# Side-chain changes in a minibinder against histidine ammonia-lyase

The target was histidine ammonia-lyase from Enterobacteriaceae: MKSLTLIPGQLSLSQLRDIYSHPVNITLDSGAFAAIDESVACVNAILAEGRTAYGINTGFGLLAQTRISTEDLENLQRSLVLSHAAGVGEPLDDDLARLIMVLKINSLSRGFSGIRLSVIQALIGLVNAGVTPWIPAKGSVGASGDLAPLAHMSLTLLGEGKARVRGGDWLPATEALRQVGLEPITLAAKEGLALLNGTQASTAFAPARSVRSRGSVRLRGRLRGVNHRSGAGLTSSV

The starting design was an 82-residue minibinder: GDDDDDDDDDQEEFRREFAAMLRLMEEFIEAARNGDPPPTGMSLDDFIDRMETMIVRAARLGLPLQAEALRENLRMMRRLFR

The predicted pose of the binder on its target:
């Protein structure tokens, strides 16, 4: 198994080929941690600012922070993921699902999303343990493009849906996680949105086609075009 | 493409409506957190009726995860605003 130190936004075509061609072990460069943590602090400051208006009578009565729990905010993010996980059909190959996950890790690690490092590390944990989320090859409806694939990828993090370990049988995600010593995570405020935004599934399809065709030149052109259109945080380094 | 094109359209419509419902729910939650008035133009009863209708639609469309998510959201809304 090859090891890769991921520096956010700096995946090369050679690294993309390696990620698609065989299992990899990802380590996130520690230089990325400060930007990730700062983005989380920014989201928390915004949430705390809203809470300073707490206690004002607004027609909801005397409301507010004591009635809106941390668990409520977590459940909203879980519901957002579940709302978009409506695809059906045959799952993507393990190699393509791995590429999608690493592209998402690369995007989130740039520190613009407000997602915690622990969630990024959980996704890295799936890659390193050889856990493949069940991602339907065709969404039942083409409404949102990549939202459905990224939602299905995210189900595995939550212990929902299906996954498999190193090419084994498809299992409930909780069982796949248990087999590799991983636990489901709970998403904090805004983290479901962070996981669902982006074009990583569409971006992964282009590199996969190039590796299968043994042609690399067209891959660069297609990746740049897709990344420029999405604007979802994967912006420049492809 | 198969003979289920009408079902695909129904699921796409459901997903759009589900996303819009969650956005409105977030507006209710955000207003409460900020001490702002509730969103205008919709009663809590109307919102609850729409959620209950969508739970039934999710079940009929074979979307049990979405039905469960809607039930959890409905319980939260009833607790927060009752």
């Amino acid at each position: 198994m090859k090891s890769l130190t991921l520096i956010p936004g700096q995946l090369s075509l050679s690294q993309l080929r390696d990620i698609y061609s065989h299992p990899v072990n990802i380590t996130l460069d520690s230089g990325a941690f400060a930007a990730i943590d700062e983005s989380v602090a920014c989201v928390n400051a915004i949430l705390a600012e809203g809470r300073t208006a707490y206690g004002i009578n607004t027609g909801f009565g005397l409301l507010a922070q004591t009635r809106i729990s941390t668990e409520d905010l977590e459940n909203l993010q879980r519901s957002l993921v579940l709302s978009h996980a409506a695809g059906v059909g045959e799952p993507l190959d393990d190699d393509l699902a791995r590429l999608i996950m690493v592209l998402k890790i690369n995007s989130l690690s740039r520190g613009f999303s407000g997602i915690r490092l622990s969630v990024i590390q959980a996704l890295i944990g799936l890659v390193n343990a050889g856990v493949t989320p069940w991602i339907p090859a065709k969404g039942s409806v083409g409404a949102s493009g990549d939202l459905a694939p990224l939602a299905h990828m995210s189900l595995t993090l939550l212990g929902e849906g299906k996954a498999r370990v190193r090419g084994g049988d498809w299992l409930p995600a909780t069982e796949a996680l248990r087999q590799v010593g991983l636990e489901p995570i709970t998403l904090a405020a805004k983290e479901g949105l962070a996981l669902l935004n982006g074009t990583q599934a569409s971006t992964a399809f282009a590199p996969a086609r190039s590796v299968r065709s043994r042609g690399s030149v067209r891959l660069r052109g297609r990746l740049r075009g897709v990344n420029h259109r999405s604007g979802a945080g994967l912006t420049s380094s492809v | 493409g198969d003979d289920d094109d009408d079902d695909d359209d129904d699921q796409e419509e459901f997903r759009r409506e589900f996303a819009a419902m969650l956005r409105l729910m977030e507006e209710f939650i955000e207003a409460a957190r900020n001490g702002d008035p509730p969103p205008t133009g919709m009663s809590l009863d109307d919102f609850i009726d729409r959620m209950e209708t969508m739970i039934v639609r999710a079940a009929r469309l074979g979307l049990p995860l979405q039905a469960e998510a809607l039930r959890e959201n409905l319980r939260m809304m009833r607790r927060l605003f009752r």

Binder helices 1 and 3 initially lay against a target surface running from F60 and I68, past D72, L76, S79 and L80, to S83 and A86. All structures and changes in binding described here came from computation, not experiment. Each trial modified the parent sequence, the best design up to that point, and only improvements were carried forward.

## Helix 1 and the target surface around H84

The first trial, E12→R, left predicted affinity unchanged. Neither side chain at this helix 1 position held a steady target contact, which probably explains why reversing the charge made no difference.

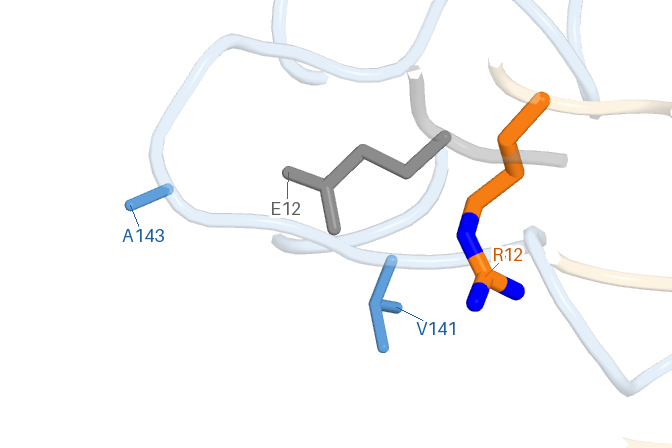
E12→R near target V141 and A143, with the old side chain in gray, the new one in orange and target residues in blue. Dashes in these pictures mark polar contacts in a single prediction; the text goes by what most predictions agree on, which may be fewer bonds.

With R15→M, predicted affinity rose, giving a new parent sequence. The arginine had rested against target A86, whereas methionine also reached S83 and A85 in a shifted pose. A flexible, uncharged chain appeared to suit these small residues, despite the loss of hydrogen bonds from binder R33 and Q66 to the target backbone.

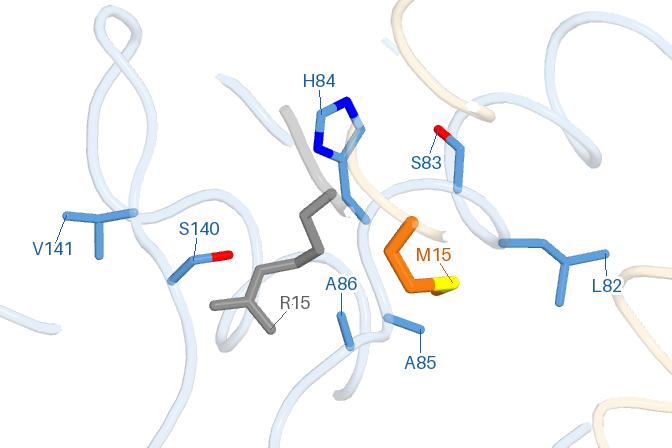
R15→M beside target L82 to A86, S140 and V141.

E26→T underperformed in silico. Neither residue engaged the target steadily, so the contacts offered no explanation, although β-branched threonine is generally less favorable in a helix than glutamate.

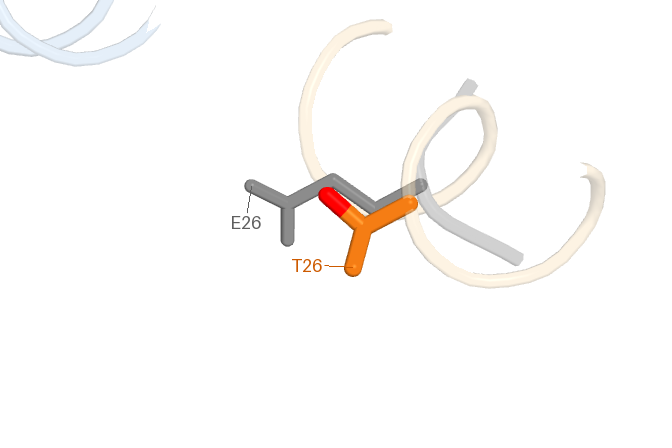
E26→T, with no target residue near enough to draw.

Predicted affinity fell with A19→Y. Alanine had only grazed target S83 and H84, while tyrosine lay against H84 and A143. The pose shifted, however, and binder F18, L22 and L65 lost contact with target L82, S79 and E160, respectively. Accommodating the ring may have cost more than it returned.

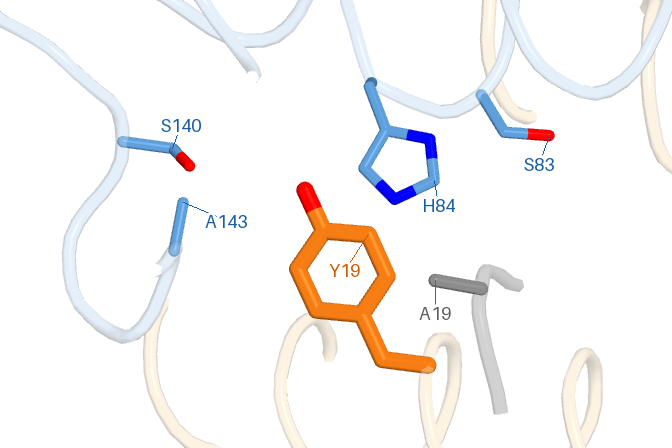
A19→Y near target S83, H84, S140 and A143.

The combination A19→Y + L22→F + P39→Y outperformed the parent sequence in silico and replaced it. In the resulting pose, Y19 lay among target L80, H84, L147 and L193, a largely nonpolar setting suited to an aromatic ring. F22 kept the leucine's contact with target S79 and added L76, L80 and H84, while loop position 39 still had no steady partner. Since tyrosine 19 alone had been unfavorable, the gain apparently depended on one or both accompanying substitutions.

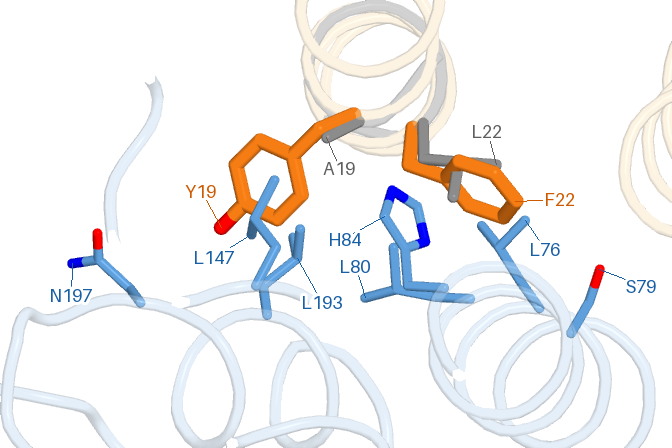
A19→Y + L22→F, with the old binder overlaid on the new pose, among target L76, S79, L80, H84, L147, L193 and N197.

M15→I lowered predicted affinity sharply. Methionine had by then settled against target H84 and V141, but isoleucine only brushed H84 and L147, and binder E12, R23 and L65 also lost contacts. Given the earlier result with arginine, this position seemed to need an uncharged chain with methionine's reach.

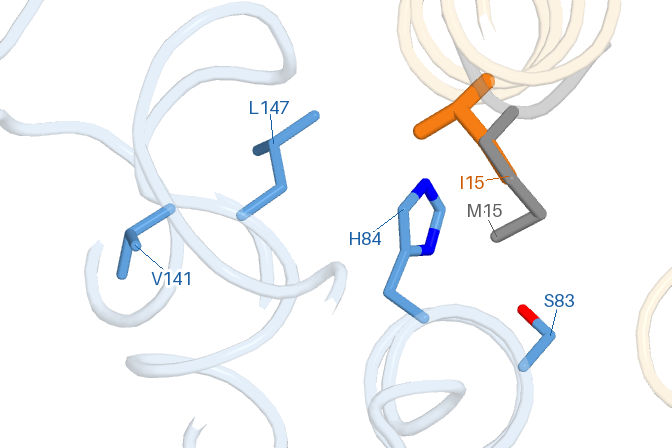
M15→I near target S83, H84, V141 and L147.

## The middle of helix 1 and its neighbor, helix 3

Predicted affinity held steady after M21→V. Neither residue made a lasting target contact, and the smaller side chain was apparently tolerated within helix 1.

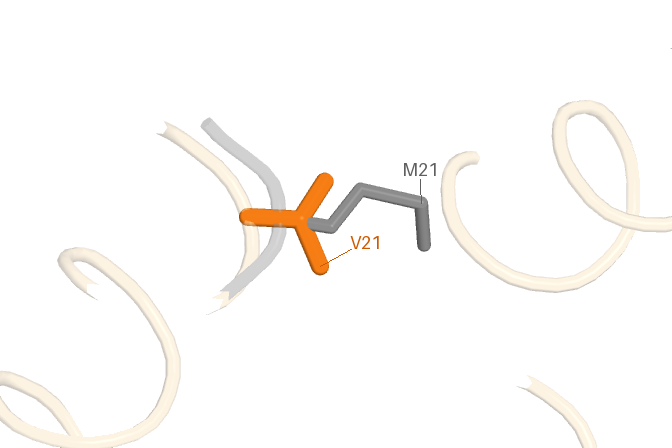
M21→V, with no target residue within drawing range.

F22→T also performed about as well as the parent sequence in silico. Threonine retained target L76 and L80 but gave up S79 and H84, and the hydrogen bond between binder N73 and target S79 disappeared. New contacts, including binder Y19 against target L196 and a bond from the M15 backbone to target H84, may have compensated. An aromatic ring at position 22 was thus dispensable in this background.

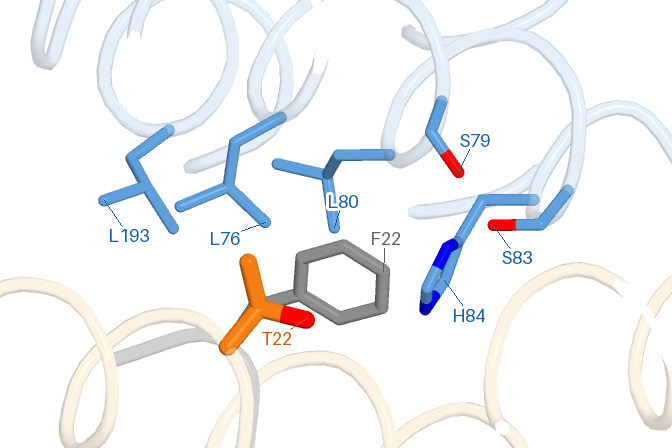
F22→T facing target L76, S79, L80, S83, H84 and L193.

In helix 3, N73→F underperformed by a wide margin in silico. A hydrogen bond to target S79 gave way to nonpolar contact with L76, and binder L65 parted from target S83. Both losses had also occurred with F22→T at no net cost, so a poor fit of the bulky ring beside the serine may have contributed.

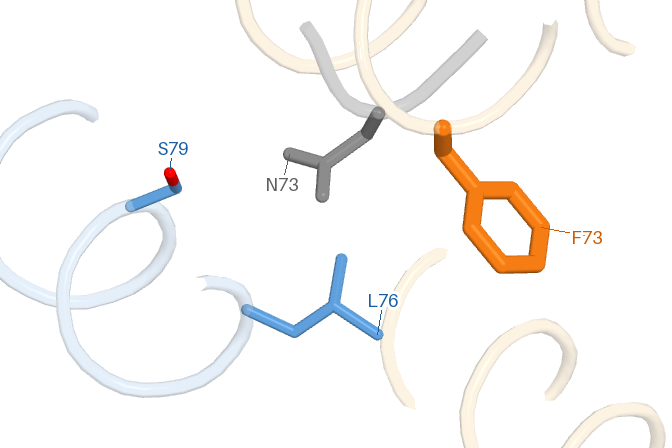
N73→F beside target L76 and S79.

## Helix 1 from target F60 to H84

F28→Y caused a large fall in predicted affinity. Both rings rested on target F60, although binder R23 lost target L193 and binder L65 lost target S83. These distant changes did not clearly explain the result; the added hydroxyl may have been costly to bury in a nonpolar contact.

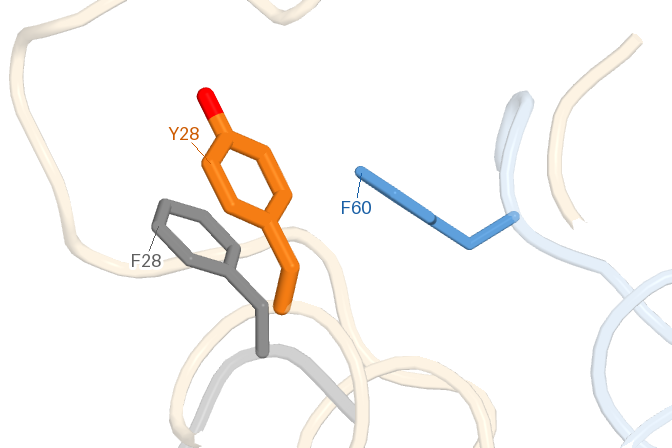
F28→Y against target F60.

Predicted affinity rose with F18→L, which entered the parent sequence. Phenylalanine had touched target S83 and H84, and leucine kept only H84. Meanwhile, the binder's M15 backbone formed a hydrogen bond to target H84, R16 reached target S144 and Q66 met target S83, although F22 and L65 lost some packing. The smaller hydrophobic residue plausibly let the helix seat more comfortably.

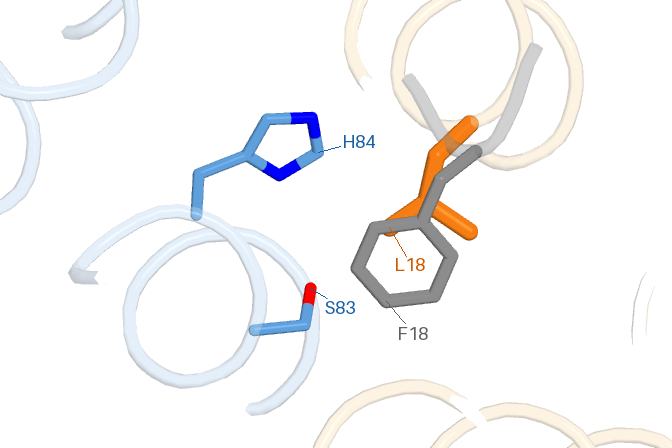
F18→L next to target S83 and H84.

R33→K made no appreciable difference to predicted affinity. Lysine preserved both the packing against target I68 and the backbone hydrogen bond to target Q65, neither of which requires arginine's guanidinium group. Nearby binder residues gained contacts with target R51, F60 and G61 without net benefit.

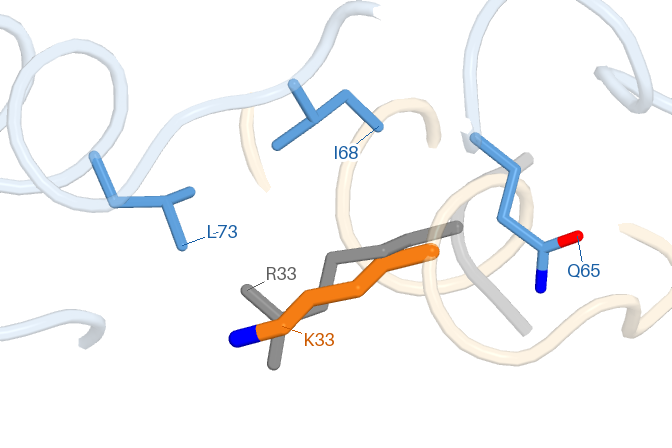
R33→K near target Q65, I68 and L73.

## The margins of the interface

A20→D + R23→E + L80→V matched the parent sequence in silico. Position 20 remained without a steady partner, and glutamate 23 lay against target L193 as arginine had, suggesting that the aliphatic stem mattered more than the charge. In helix 3, valine kept target I68 and exchanged R67 for A64. Opposing effects among the substitutions could not be excluded.

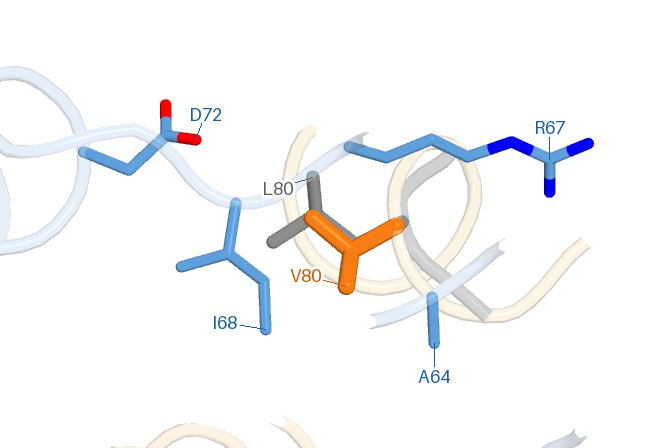
L80→V on the binder, near target A64, R67, I68 and D72.

After E12→A, predicted affinity was essentially the same. The glutamate had come to lie against target G142 and hydrogen-bond to the A143 backbone, whereas alanine merely skimmed S140. Binder L44 also lost target F60. These peripheral contacts seemed to contribute little.

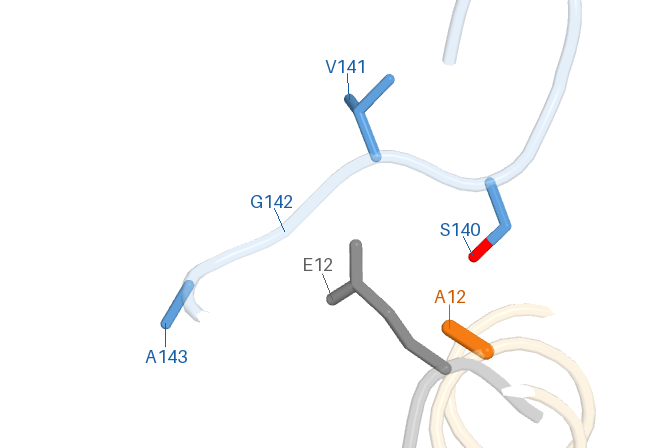
E12→A beside the target segment from S140 to A143.

E26→T, tested again in this later background, left predicted affinity level. Glutamate now hydrogen-bonded to target Q77 and the K190 backbone, and touched A189 and K190. Threonine kept the Q77 bond and lay against K190 and L193. Those contacts may have offset whatever penalty it had carried earlier, when the position had no steady partner.

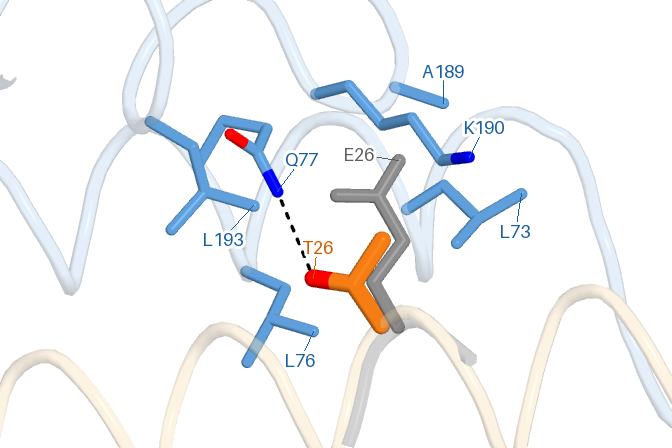
E26→T among target L73, L76, Q77, A189, K190 and L193.

## What the predictions favor at this site

The best design carried R15→M + F18→L + A19→Y + L22→F + P39→Y. It far outperformed the starting design in silico, and its interface was modelled with confidence.

Its sequence was: GDDDDDDDDDQEEFMRELYAMFRLMEEFIEAARNGDPPYTGMSLDDFIDRMETMIVRAARLGLPLQAEALRENLRMMRRLFR

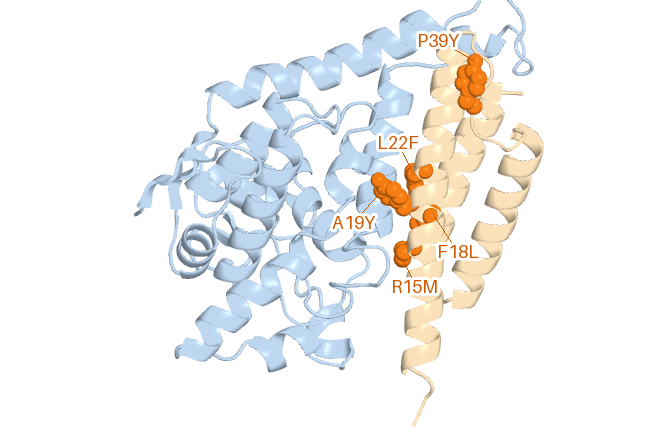
The final complex, with the target in pale blue, the binder in pale orange and side chains differing from the start as orange spheres.

Around target H84, the predictions favored flexible methionine at binder position 15 and leucine over phenylalanine at 18. Tyrosine at 19 lay among target L80, L147, L193 and L196, but was favorable only together with the substitutions at 22 and 39. Position 22 covered target L76 and L80 with either phenylalanine or threonine. Further along, the models preferred phenylalanine at 28 against target F60, and small, polar asparagine at 73 opposite target S79.

Binder positions 12, 21 and 33 tolerated the replacements tried, as did 20, 23 and 80 jointly, whereas tolerance at 26 depended on the background. The predictions argued most strongly against β-branched isoleucine at 15, a ring hydroxyl at 28 and aromatic bulk at 73.